The target is a resolvase/invertase-type recombinase catalytic domain-containing protein from Paenibacillus.

Target sequence: MRIGYLRAKRKKELEEFLKVVDIEEVYFDLTDEFSFSVGTQLSSLLQKLTSADKLTIRGLKDVADNVAELSSFLRIIQNASVDLNLLDEADGSMLLSPQGIEGILYLEHFIKSKDEIQALRSKKLGRPLQNYPDGFYETYLSYCEKESKAADAALRLGVSEKRFYQMVRLFEV

Starting minibinder: MSVNKEFKERLEELFREIFKEKDKEKRKELLEKFREENKEVLKDEKAKAFFEAIEAVFKLYFN

Computed backbone of the complex, before any changes:
Amino acid sequence: MRIGYLRAKRKKELEEFLKVVDIEEVYFDLTDEFSFSVGTQLSSLLQKLTSADKLTIRGLKDVADNVAELSSFLRIIQNASVDLNLLDEADGSMLLSPQGIEGILYLEHFIKSKDEIQALRSKKLGRPLQNYPDGFYETYLSYCEKESKAADAALRLGVSEKRFYQMVRLFEV
Amino acid sequence: MSVNKEFKERLEELFREIFKEKDKEKRKELLEKFREENKEVLKDEKAKAFFEAIEAVFKLYFN
Repeated sequence: MRIGYLRAKRKKELEEFLKVVDIEEVYFDLTDEFSFSVGTQLSSLLQKLTSADKLTIRGLKDVADNVAELSSFLRIIQNASVDLNLLDEADGSMLLSPQGIEGILYLEHFIKSKDEIQALRSKKLGRPLQNYPDGFYETYLSYCEKESKAADAALRLGVSEKRFYQMVRLFEV
Repeated sequence: MSVNKEFKERLEELFREIFKEKDKEKRKELLEKFREENKEVLKDEKAKAFFEAIEAVFKLYFN
């Protein structure tokens, strides 16, 4: 199956990705700039990928924020023999070759094994903004198509109406 | 993977230098110097792929 995945912050990113030709199914996580959580859609997708699937992503930053997460992702793709396509990488085939993946895993091993390097790595600091609640996009579509009111949308998502409007404004920037 | 031990040892020294260097342009210079110093080893397609993937990761996640 031809599958797309992205980590989107704004509606326009999602809309632009959906214009990619030859994608049968799309998975996506809605995050803000300060999210620390791994996407639930990504985790679900990775559990079901097989060698019959072609996965298209924009770039590696959509699936990993650091080398450890990248290594975990690439091991899953390699073990399942998934055909991975990168939209934003000019030479994604070399990066994702068996030798390229081994290079990335070698770097990860070095980083994990050296105390002085661990101390030099930057980490996210600061107070995170709240992620979009689960089911936000589906609820948003129903609201935009006038199939539900804002009060119903907010109740469905477990947030106040004020917070729902704030999320809509943020999503539509 | 057939990337030899001596090349990997030189890579580890490069990693230590890069992780200590705060200047983005100097990190690029370290990578280019390593490439030139190891250009014969990098004629092998397997060693080249190994190194270029590491280079790409540095661009994506370490500036």

All structures here are computed, so every effect on binding is a prediction rather than a measurement.

## Design 1

Problem: In the starting binder, our first baseline, Lys8, Lys46 and Ile54 touch target Tyr106, Gln99 and Gly103, respectively. What do Lys8Gln, Lys46Ala and Ile54Ala do?

Solution: The design is predicted to bind much worse. Ala46 still reaches target Gln99, but Gln8 only grazes Tyr106, and Ala54 trades Gly103 for a faint contact with Leu107. Thinner coverage of this target helix is a likely cause.

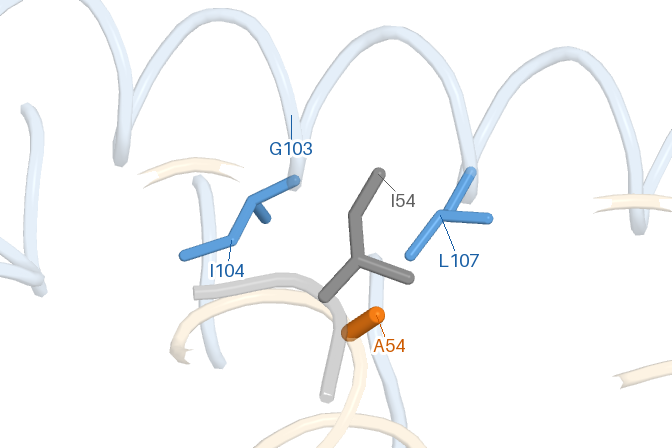
Ile54Ala near target Gly103, Ile104 and Leu107, with the old side chain gray, the new one orange and the target blue. Each close-up shows one of several predicted models, with close polar atoms joined by dashes; the description keeps to bonds found in a majority of the models.

## Design 2

Problem: Binder Ala53 sits against target Gly100 and Ile104, and Phe62 against target Val67. How do Ala53Leu and Phe62Met fare?

Solution: The calculation strongly disfavors them and finds no reliable binding arrangement. Glycine lets a neighboring helix approach closely, so leucine may not fit where alanine does.

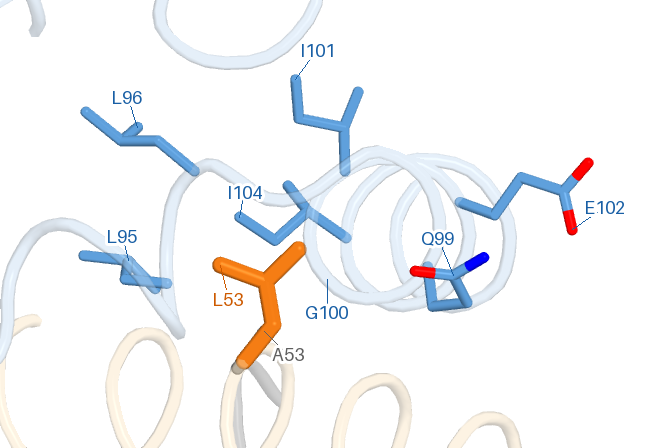
Ala53Leu overlaid on the baseline pose, near target Gly100 and Ile104.

## Design 3

Problem: Binder Glu12 hydrogen-bonds to target Tyr106 and touches Phe110. Tyr61 bonds to the backbone of target Leu60 and Ala64 and covers the adjoining loop, while Phe62 meets target Val67. What follows from Glu12Asp, Tyr61Gln and Phe62Tyr?

Solution: Affinity is expected to fall sharply. Asp12 keeps the hydrogen bond, but Gln61 merely brushes the target loop and Tyr62 has no lasting contact. Loosening both neighbors at once may be the cost.

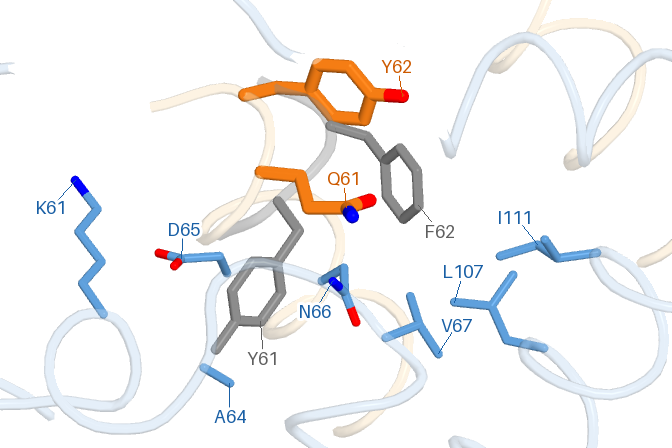
Tyr61Gln and Phe62Tyr near target Ala64, Asp65, Asn66 and Val67.

## Design 4

Problem: Binder Lys8 touches target Tyr106, Arg16 lies against Phe110 near the like-charged Lys114, and Ala53 faces Gly100 and Ile104. What about Lys8Arg, Arg16Ala and Ala53Arg?

Solution: Predicted binding is far weaker, and the binder cannot be placed reliably. Crowding at position 53 is again plausible, though the other substitutions may contribute.

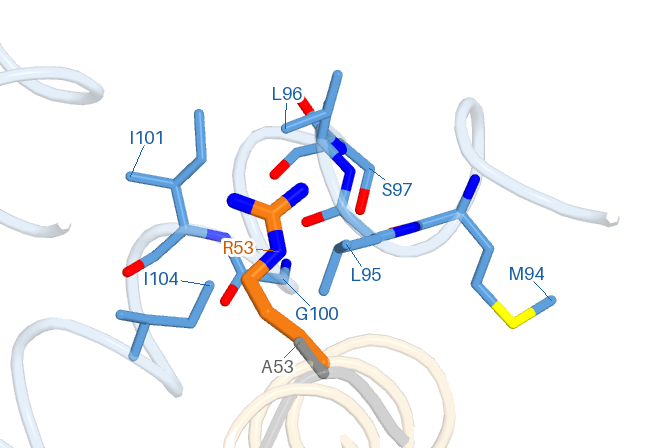
Ala53Arg superimposed on the baseline pose, beside target Gly100 and Ile104.

## Design 5

Problem: Binder Phe19 contacts target Leu107, Phe110, Ile111 and Ile117, while Ile54 rests on Gly103. Do Phe19Tyr and Ile54His suit these sites?

Solution: The pair is predicted to bind worse. His54 gains a hydrogen bond to the target's Gly103 backbone and reaches Leu107, but binder residues 15, 19 and 58 all lose Leu107. Polar groups probably disturb this greasy patch more than the new bond repays.

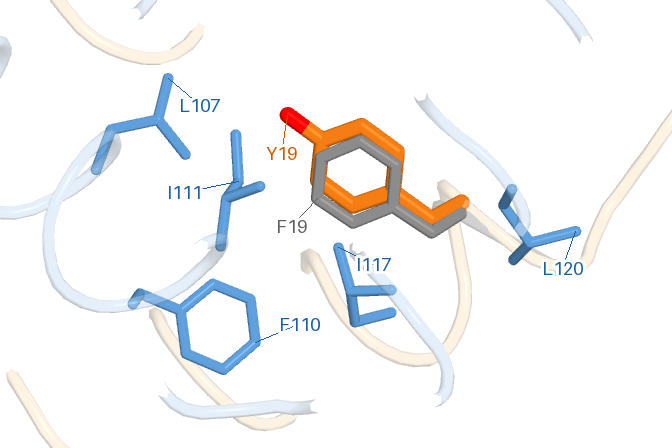
Phe19Tyr near target Leu107, Phe110, Ile111 and Ile117.

## Design 6

Problem: Binder Glu12 bonds to target Tyr106 and touches Phe110, while Glu52 just skims target Met94. What happens with Glu12Asn and Glu52Tyr?

Solution: They are predicted to strengthen binding, and both enter the baseline. Asn12 preserves the old contacts. Tyr52 lies against target Asp91, Met94 and Leu95 and hydrogen-bonds to the Asp91 backbone. A ring with a polar tip plausibly suits this mixed surface, though neither substitution is tested alone.

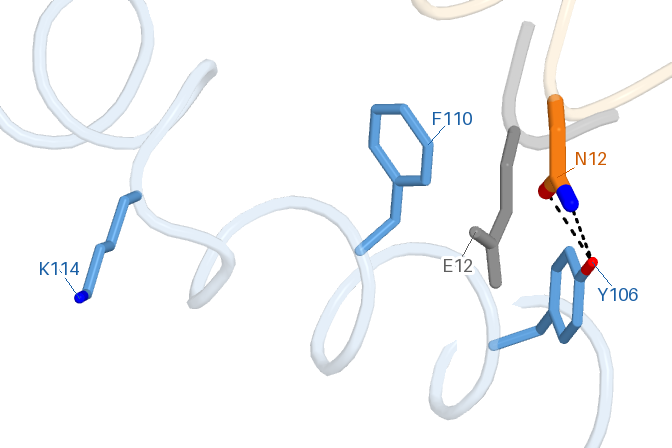
Glu12Asn near target Tyr106, Phe110 and Lys114.

## Design 7

Problem: Binder Val57 touches target Val67, Ile104 and Leu107, and Tyr61 covers the target's Ala64 to Asn66 loop and Leu70. How do Val57Glu and Tyr61Trp compare?

Solution: A large drop in affinity is expected. Trp61 keeps most of tyrosine's contacts. Glu57 bonds to the target's Val67 backbone and forms a salt bridge with Arg121, but leaves Ile104 and Leu107. Placing a charge among hydrophobic residues likely costs more than these bonds return.

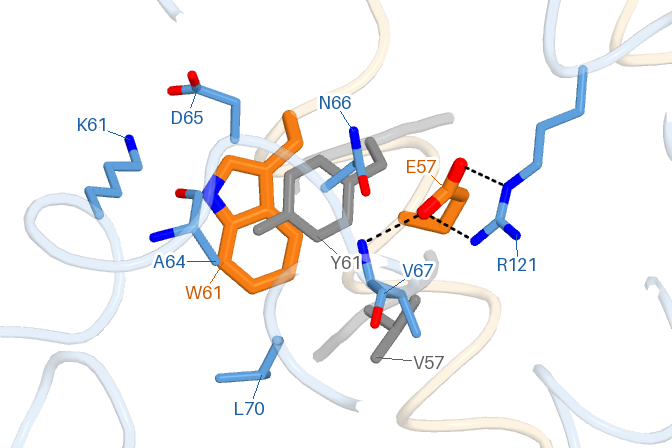
Tyr61Trp and Val57Glu near target Asn66, Val67, Leu70 and Arg121.

## Design 8

Problem: Binder Tyr52 engages target Asp91, Met94 and Leu95, and Ala53 meets Gly100 and Ile104. What is the effect of Tyr52Lys and Ala53Arg?

Solution: The design is heavily disfavored by the calculation, with no dependable complex. It removes the ring and puts a long, charged chain in a tight spot, and either could be responsible.

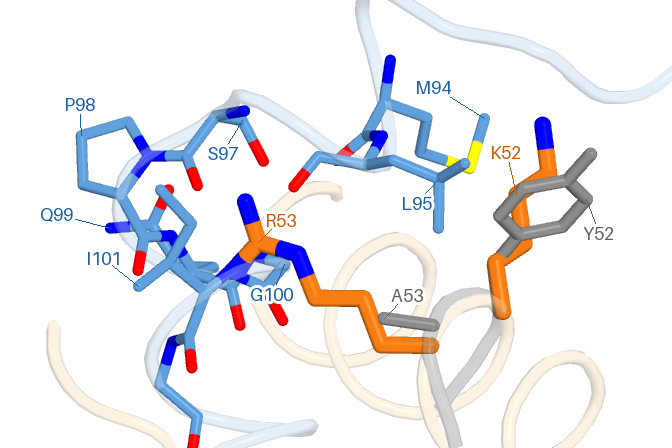
Ala53Arg and Tyr52Lys overlaid on the baseline pose, near target Met94, Leu95 and Gly100.

## Design 9

Problem: In the current baseline, binder Met1 has no stable contact and Ala56 scarcely reaches target Leu95. What do Met1Ser and Ala56Gln bring?

Solution: This design is predicted to bind better and becomes the baseline. Binder Ser1 and Ser2 both hydrogen-bond to target Glu102, and Gln56 settles against target Leu95. The gain may come from anchoring the terminus, filling a gap with a longer side chain, or both.

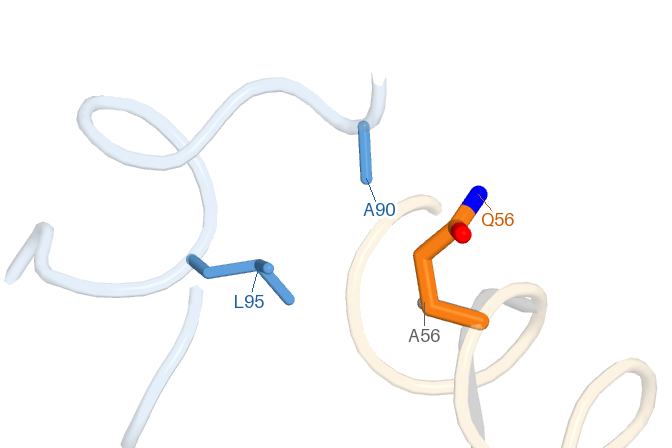
Ala56Gln near target Ala90 and Leu95.

## Design 10

Problem: Binder Glu21 and Arg27 make no regular target contact, while Phe62 now touches target Ile111 and Arg121. Do Glu21Gln, Arg27Glu and Phe62Met matter?

Solution: Predicted binding is essentially unchanged, so the baseline stays. Gln21 and Glu27 remain outside the interface, and Met62 keeps target Ile111. Tolerance of methionine here points to Ala53Leu as the likelier problem in Design 2.

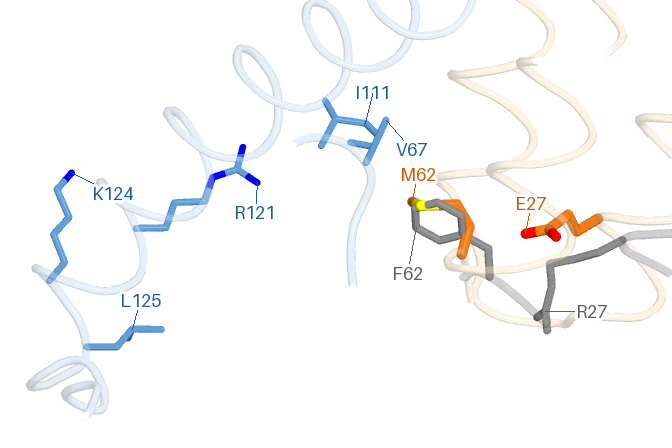
Phe62Met and Arg27Glu, shown with target Ile111, Arg121 and Lys124.

## Design 11

Problem: Binder Ser2 bonds to target Glu102 and touches Gln99, and Tyr61 bonds to the target's Ala64 backbone. What comes of Ser2Asn and Tyr61Phe?

Solution: Affinity is expected to stay about level, and neither is kept. Asn2 loses the bonds to target Glu102. Phe61 covers the same target loop and adds Val67, suggesting that tyrosine's hydroxyl is dispensable.

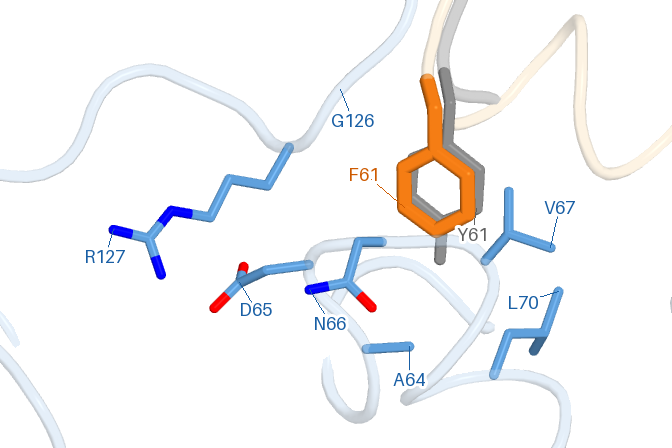
Tyr61Phe near target Ala64, Asp65, Asn66, Val67 and Leu70.

## Design 12

Problem: Binder Phe50 lies across target Glu102, Gly103 and Tyr106, and Tyr61 spans the target's Ala64 to Asn66 loop. How do Phe50Ile and Tyr61Pro perform?

Solution: The calculation shows no real preference, and the baseline stands. Ile50 touches target Gln99 and Gly103, while Pro61 only grazes target Lys61. The contacts do not explain why losing both rings costs so little, but neither appears essential.

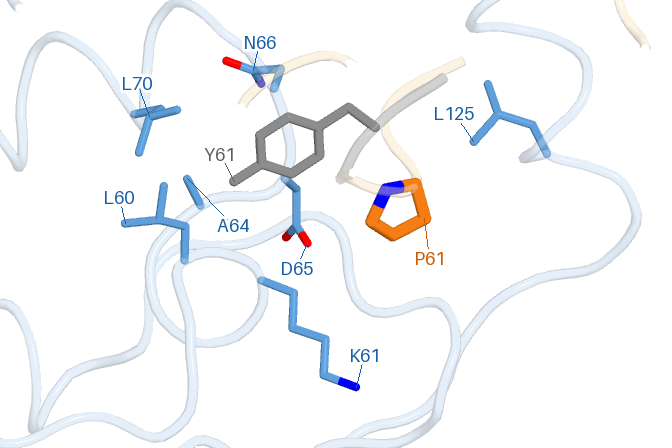
Tyr61Pro near target Lys61, Ala64, Asp65 and Asn66.

## Design 13

Problem: Binder Phe15 contacts target Tyr106, Leu107 and Phe110, and Ala53 faces Gly100 and Ile104. The binder's Leu60 meets the target's Leu60 and Lys61. What do Phe15Leu, Ala53Lys and Leu60Phe do?

Solution: They are predicted to weaken binding greatly, leaving no trustworthy pose. Every design that enlarges Ala53 shares this result, which suggests a lack of room, although each carries other substitutions.

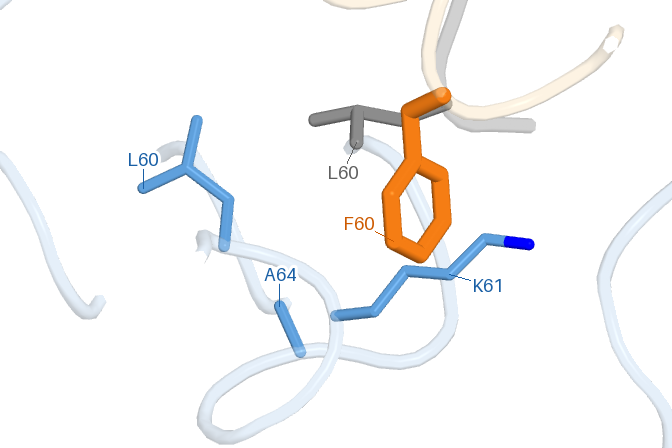
Leu60Phe superimposed on the baseline pose, near target Leu60, Lys61 and Ala64.

## Design 14

Problem: Binder Phe15 sits against target Tyr106, Leu107 and Phe110, and Phe58 also touches Leu107. What results from Phe15Ile and Phe58Glu?

Solution: The design is predicted to bind far worse. Ile15 keeps the same partners, but Glu58 makes no steady contact, and binder Phe19 also loses target Leu107. Stripping hydrophobic cover from that leucine is a likely explanation.

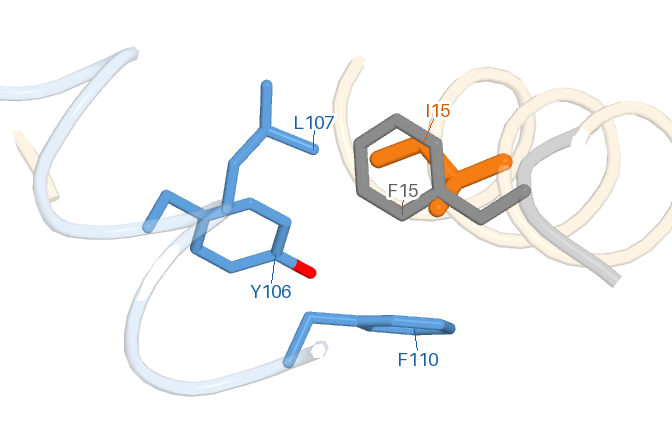
Phe15Ile near target Tyr106, Leu107 and Phe110.

## Design 15

Problem: Binder Ala49 touches target Met94, and Tyr61 bonds to the target's Ala64 backbone. Do Ala49Tyr and Tyr61Phe shift the balance?

Solution: Little change in affinity is expected, and the baseline is retained. Tyr49 extends to target Ser97, and Phe61 again adds target Val67. Position 49 seems to have room for a ring without clearly benefiting from one.

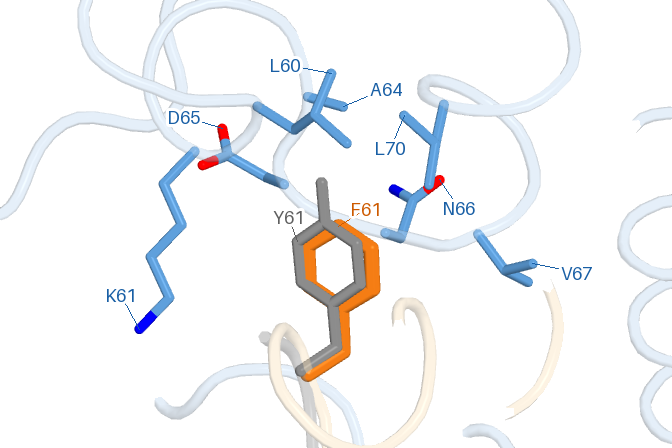
Tyr61Phe beside target Ala64, Asn66, Val67 and Leu70.

## Design 16

Problem: Binder Phe50 covers target Glu102, Gly103 and Tyr106, and Val57 touches Val67 and Leu107. Binder Leu60 contacts target Leu60 and Lys61. How do Phe50Met, Val57Leu and Leu60Met fare?

Solution: The calculation strongly disfavors the combination. Met50 and Leu57 reach more of the target and Met60 keeps its neighbors, but binder Ser2 loses its bonds to target Glu102. The contacts explain this poorly, though extra bulk at position 57 may shift the fit.

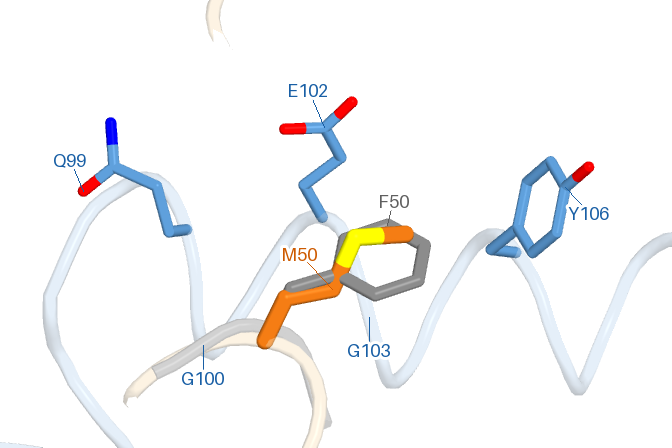
Phe50Met near target Gln99, Glu102, Gly103 and Tyr106.

## Design 17

Problem: Binder Phe50 lies over target Gly103 and Tyr106, Tyr52 engages Asp91, Met94 and Leu95, and Tyr61 covers the Ala64 to Asn66 loop. What about Phe50Thr, Tyr52Leu and Tyr61Leu?

Solution: They are expected to reduce affinity substantially. Thr50 and Leu52 make only glancing contacts, while Leu61 touches target Asn66, Val67 and Leu70. Since Design 12 tolerates losing the rings at 50 and 61, Tyr52Leu is a reasonable suspect, though Thr50 may also matter.

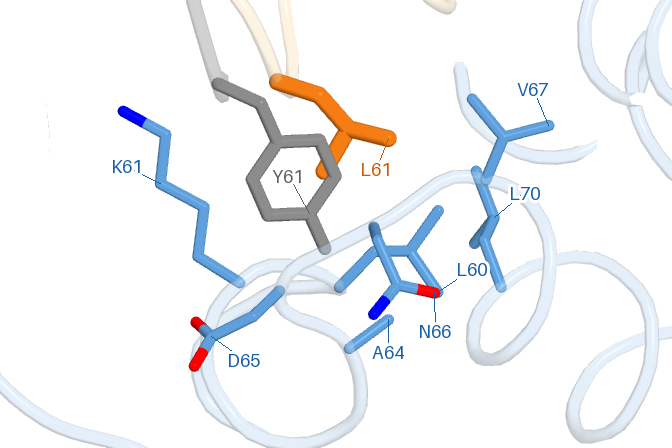
Tyr61Leu near target Asn66, Val67 and Leu70.

## Design 18

Problem: Binder Val57 touches target Val67 and Leu107, binder Leu60 meets target Leu60 and Lys61, and Tyr61 bonds to the target's Ala64 backbone. What do Val57Ala, Leu60Thr and Tyr61Phe produce?

Solution: The design is favored by the calculation, and all three join the baseline. Ala57 lightly touches target Val67, Leu70, Ile104 and Leu107, Thr60 keeps leucine's neighbors, and Phe61 adds Val67. Tyr61Phe appears in two neutral designs, so the smaller residues at 57 and 60 may be what helps, perhaps by easing the helix's fit.

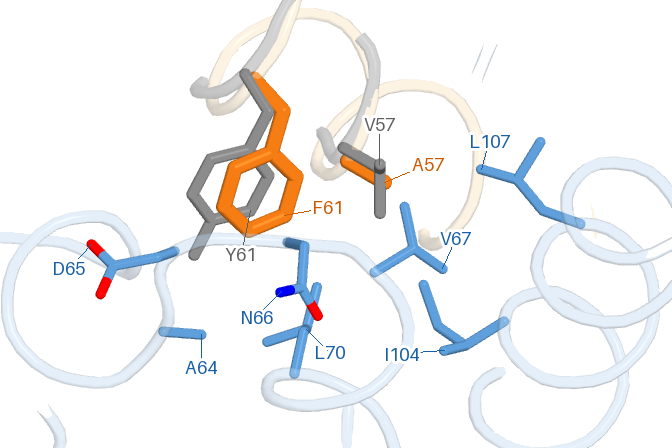
Tyr61Phe and Val57Ala near target Val67, Leu70, Ile104 and Leu107.

## Design 19

Problem: Binder Lys8 touches target Tyr106, and Phe50 contacts Glu102, Gly103 and Tyr106. What changes with Lys8His and Phe50Tyr?

Solution: Predicted binding is about the same, and neither is adopted. Both new side chains keep the old partners, so they probably do similar jobs.

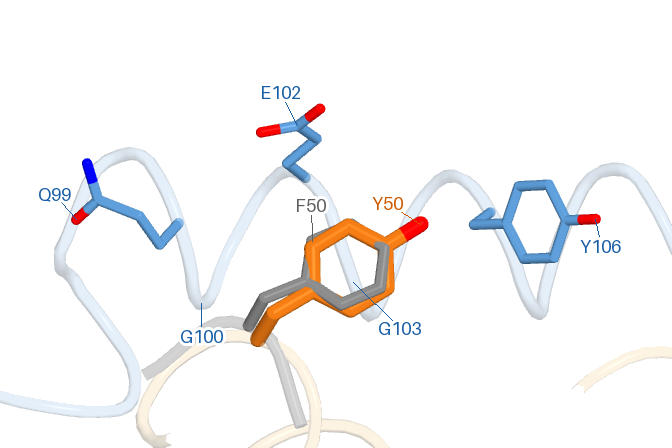
Phe50Tyr near target Glu102, Gly103 and Tyr106.

## What this target wants

The best binder is Design 18, which carries Met1Ser, Glu12Asn, Glu52Tyr, Ala56Gln, Val57Ala, Leu60Thr and Tyr61Phe. It is predicted to bind far better than the start, with a confidently modeled interface.

Final sequence: SSVNKEFKERLNELFREIFKEKDKEKRKELLEKFREENKEVLKDEKAKAFFYAIEQAFKTFFN

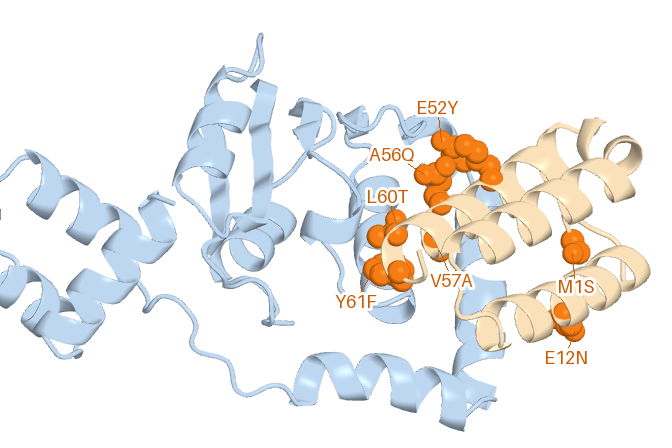
The final complex, with the target pale blue, the binder pale orange and the substituted side chains as orange spheres.

The predictions favor hydrophobic cover over the target helix running from Gly103 to Ile111, supplied by binder Phe15, Phe19, Ile54 and Phe58. Position 50 adds to it and accepts phenylalanine, tyrosine or isoleucine. Small residues are favored where the binder's third helix meets the target: alanine at 53, opposite Gly100 and Ile104, and alanine at 57 together with threonine at 60.

Around that center, the calculations favor binder Tyr52 and Gln56 against the target's Asp91 to Leu95 stretch, terminal serines bonding to target Glu102, and Asn12 bonding to target Tyr106. Binder Phe61 fits the target's Ala64 to Asn66 loop, although a ring there is not indispensable.

The predictions argue against enlarging binder position 53, putting charge at 57 or 58, adding polar groups at 19 and 54 together, or giving up Tyr52. These lessons come from combined substitutions, so each is an inference, but they suggest that a new hydrogen bond or salt bridge does not make up for disrupted packing around target Leu107.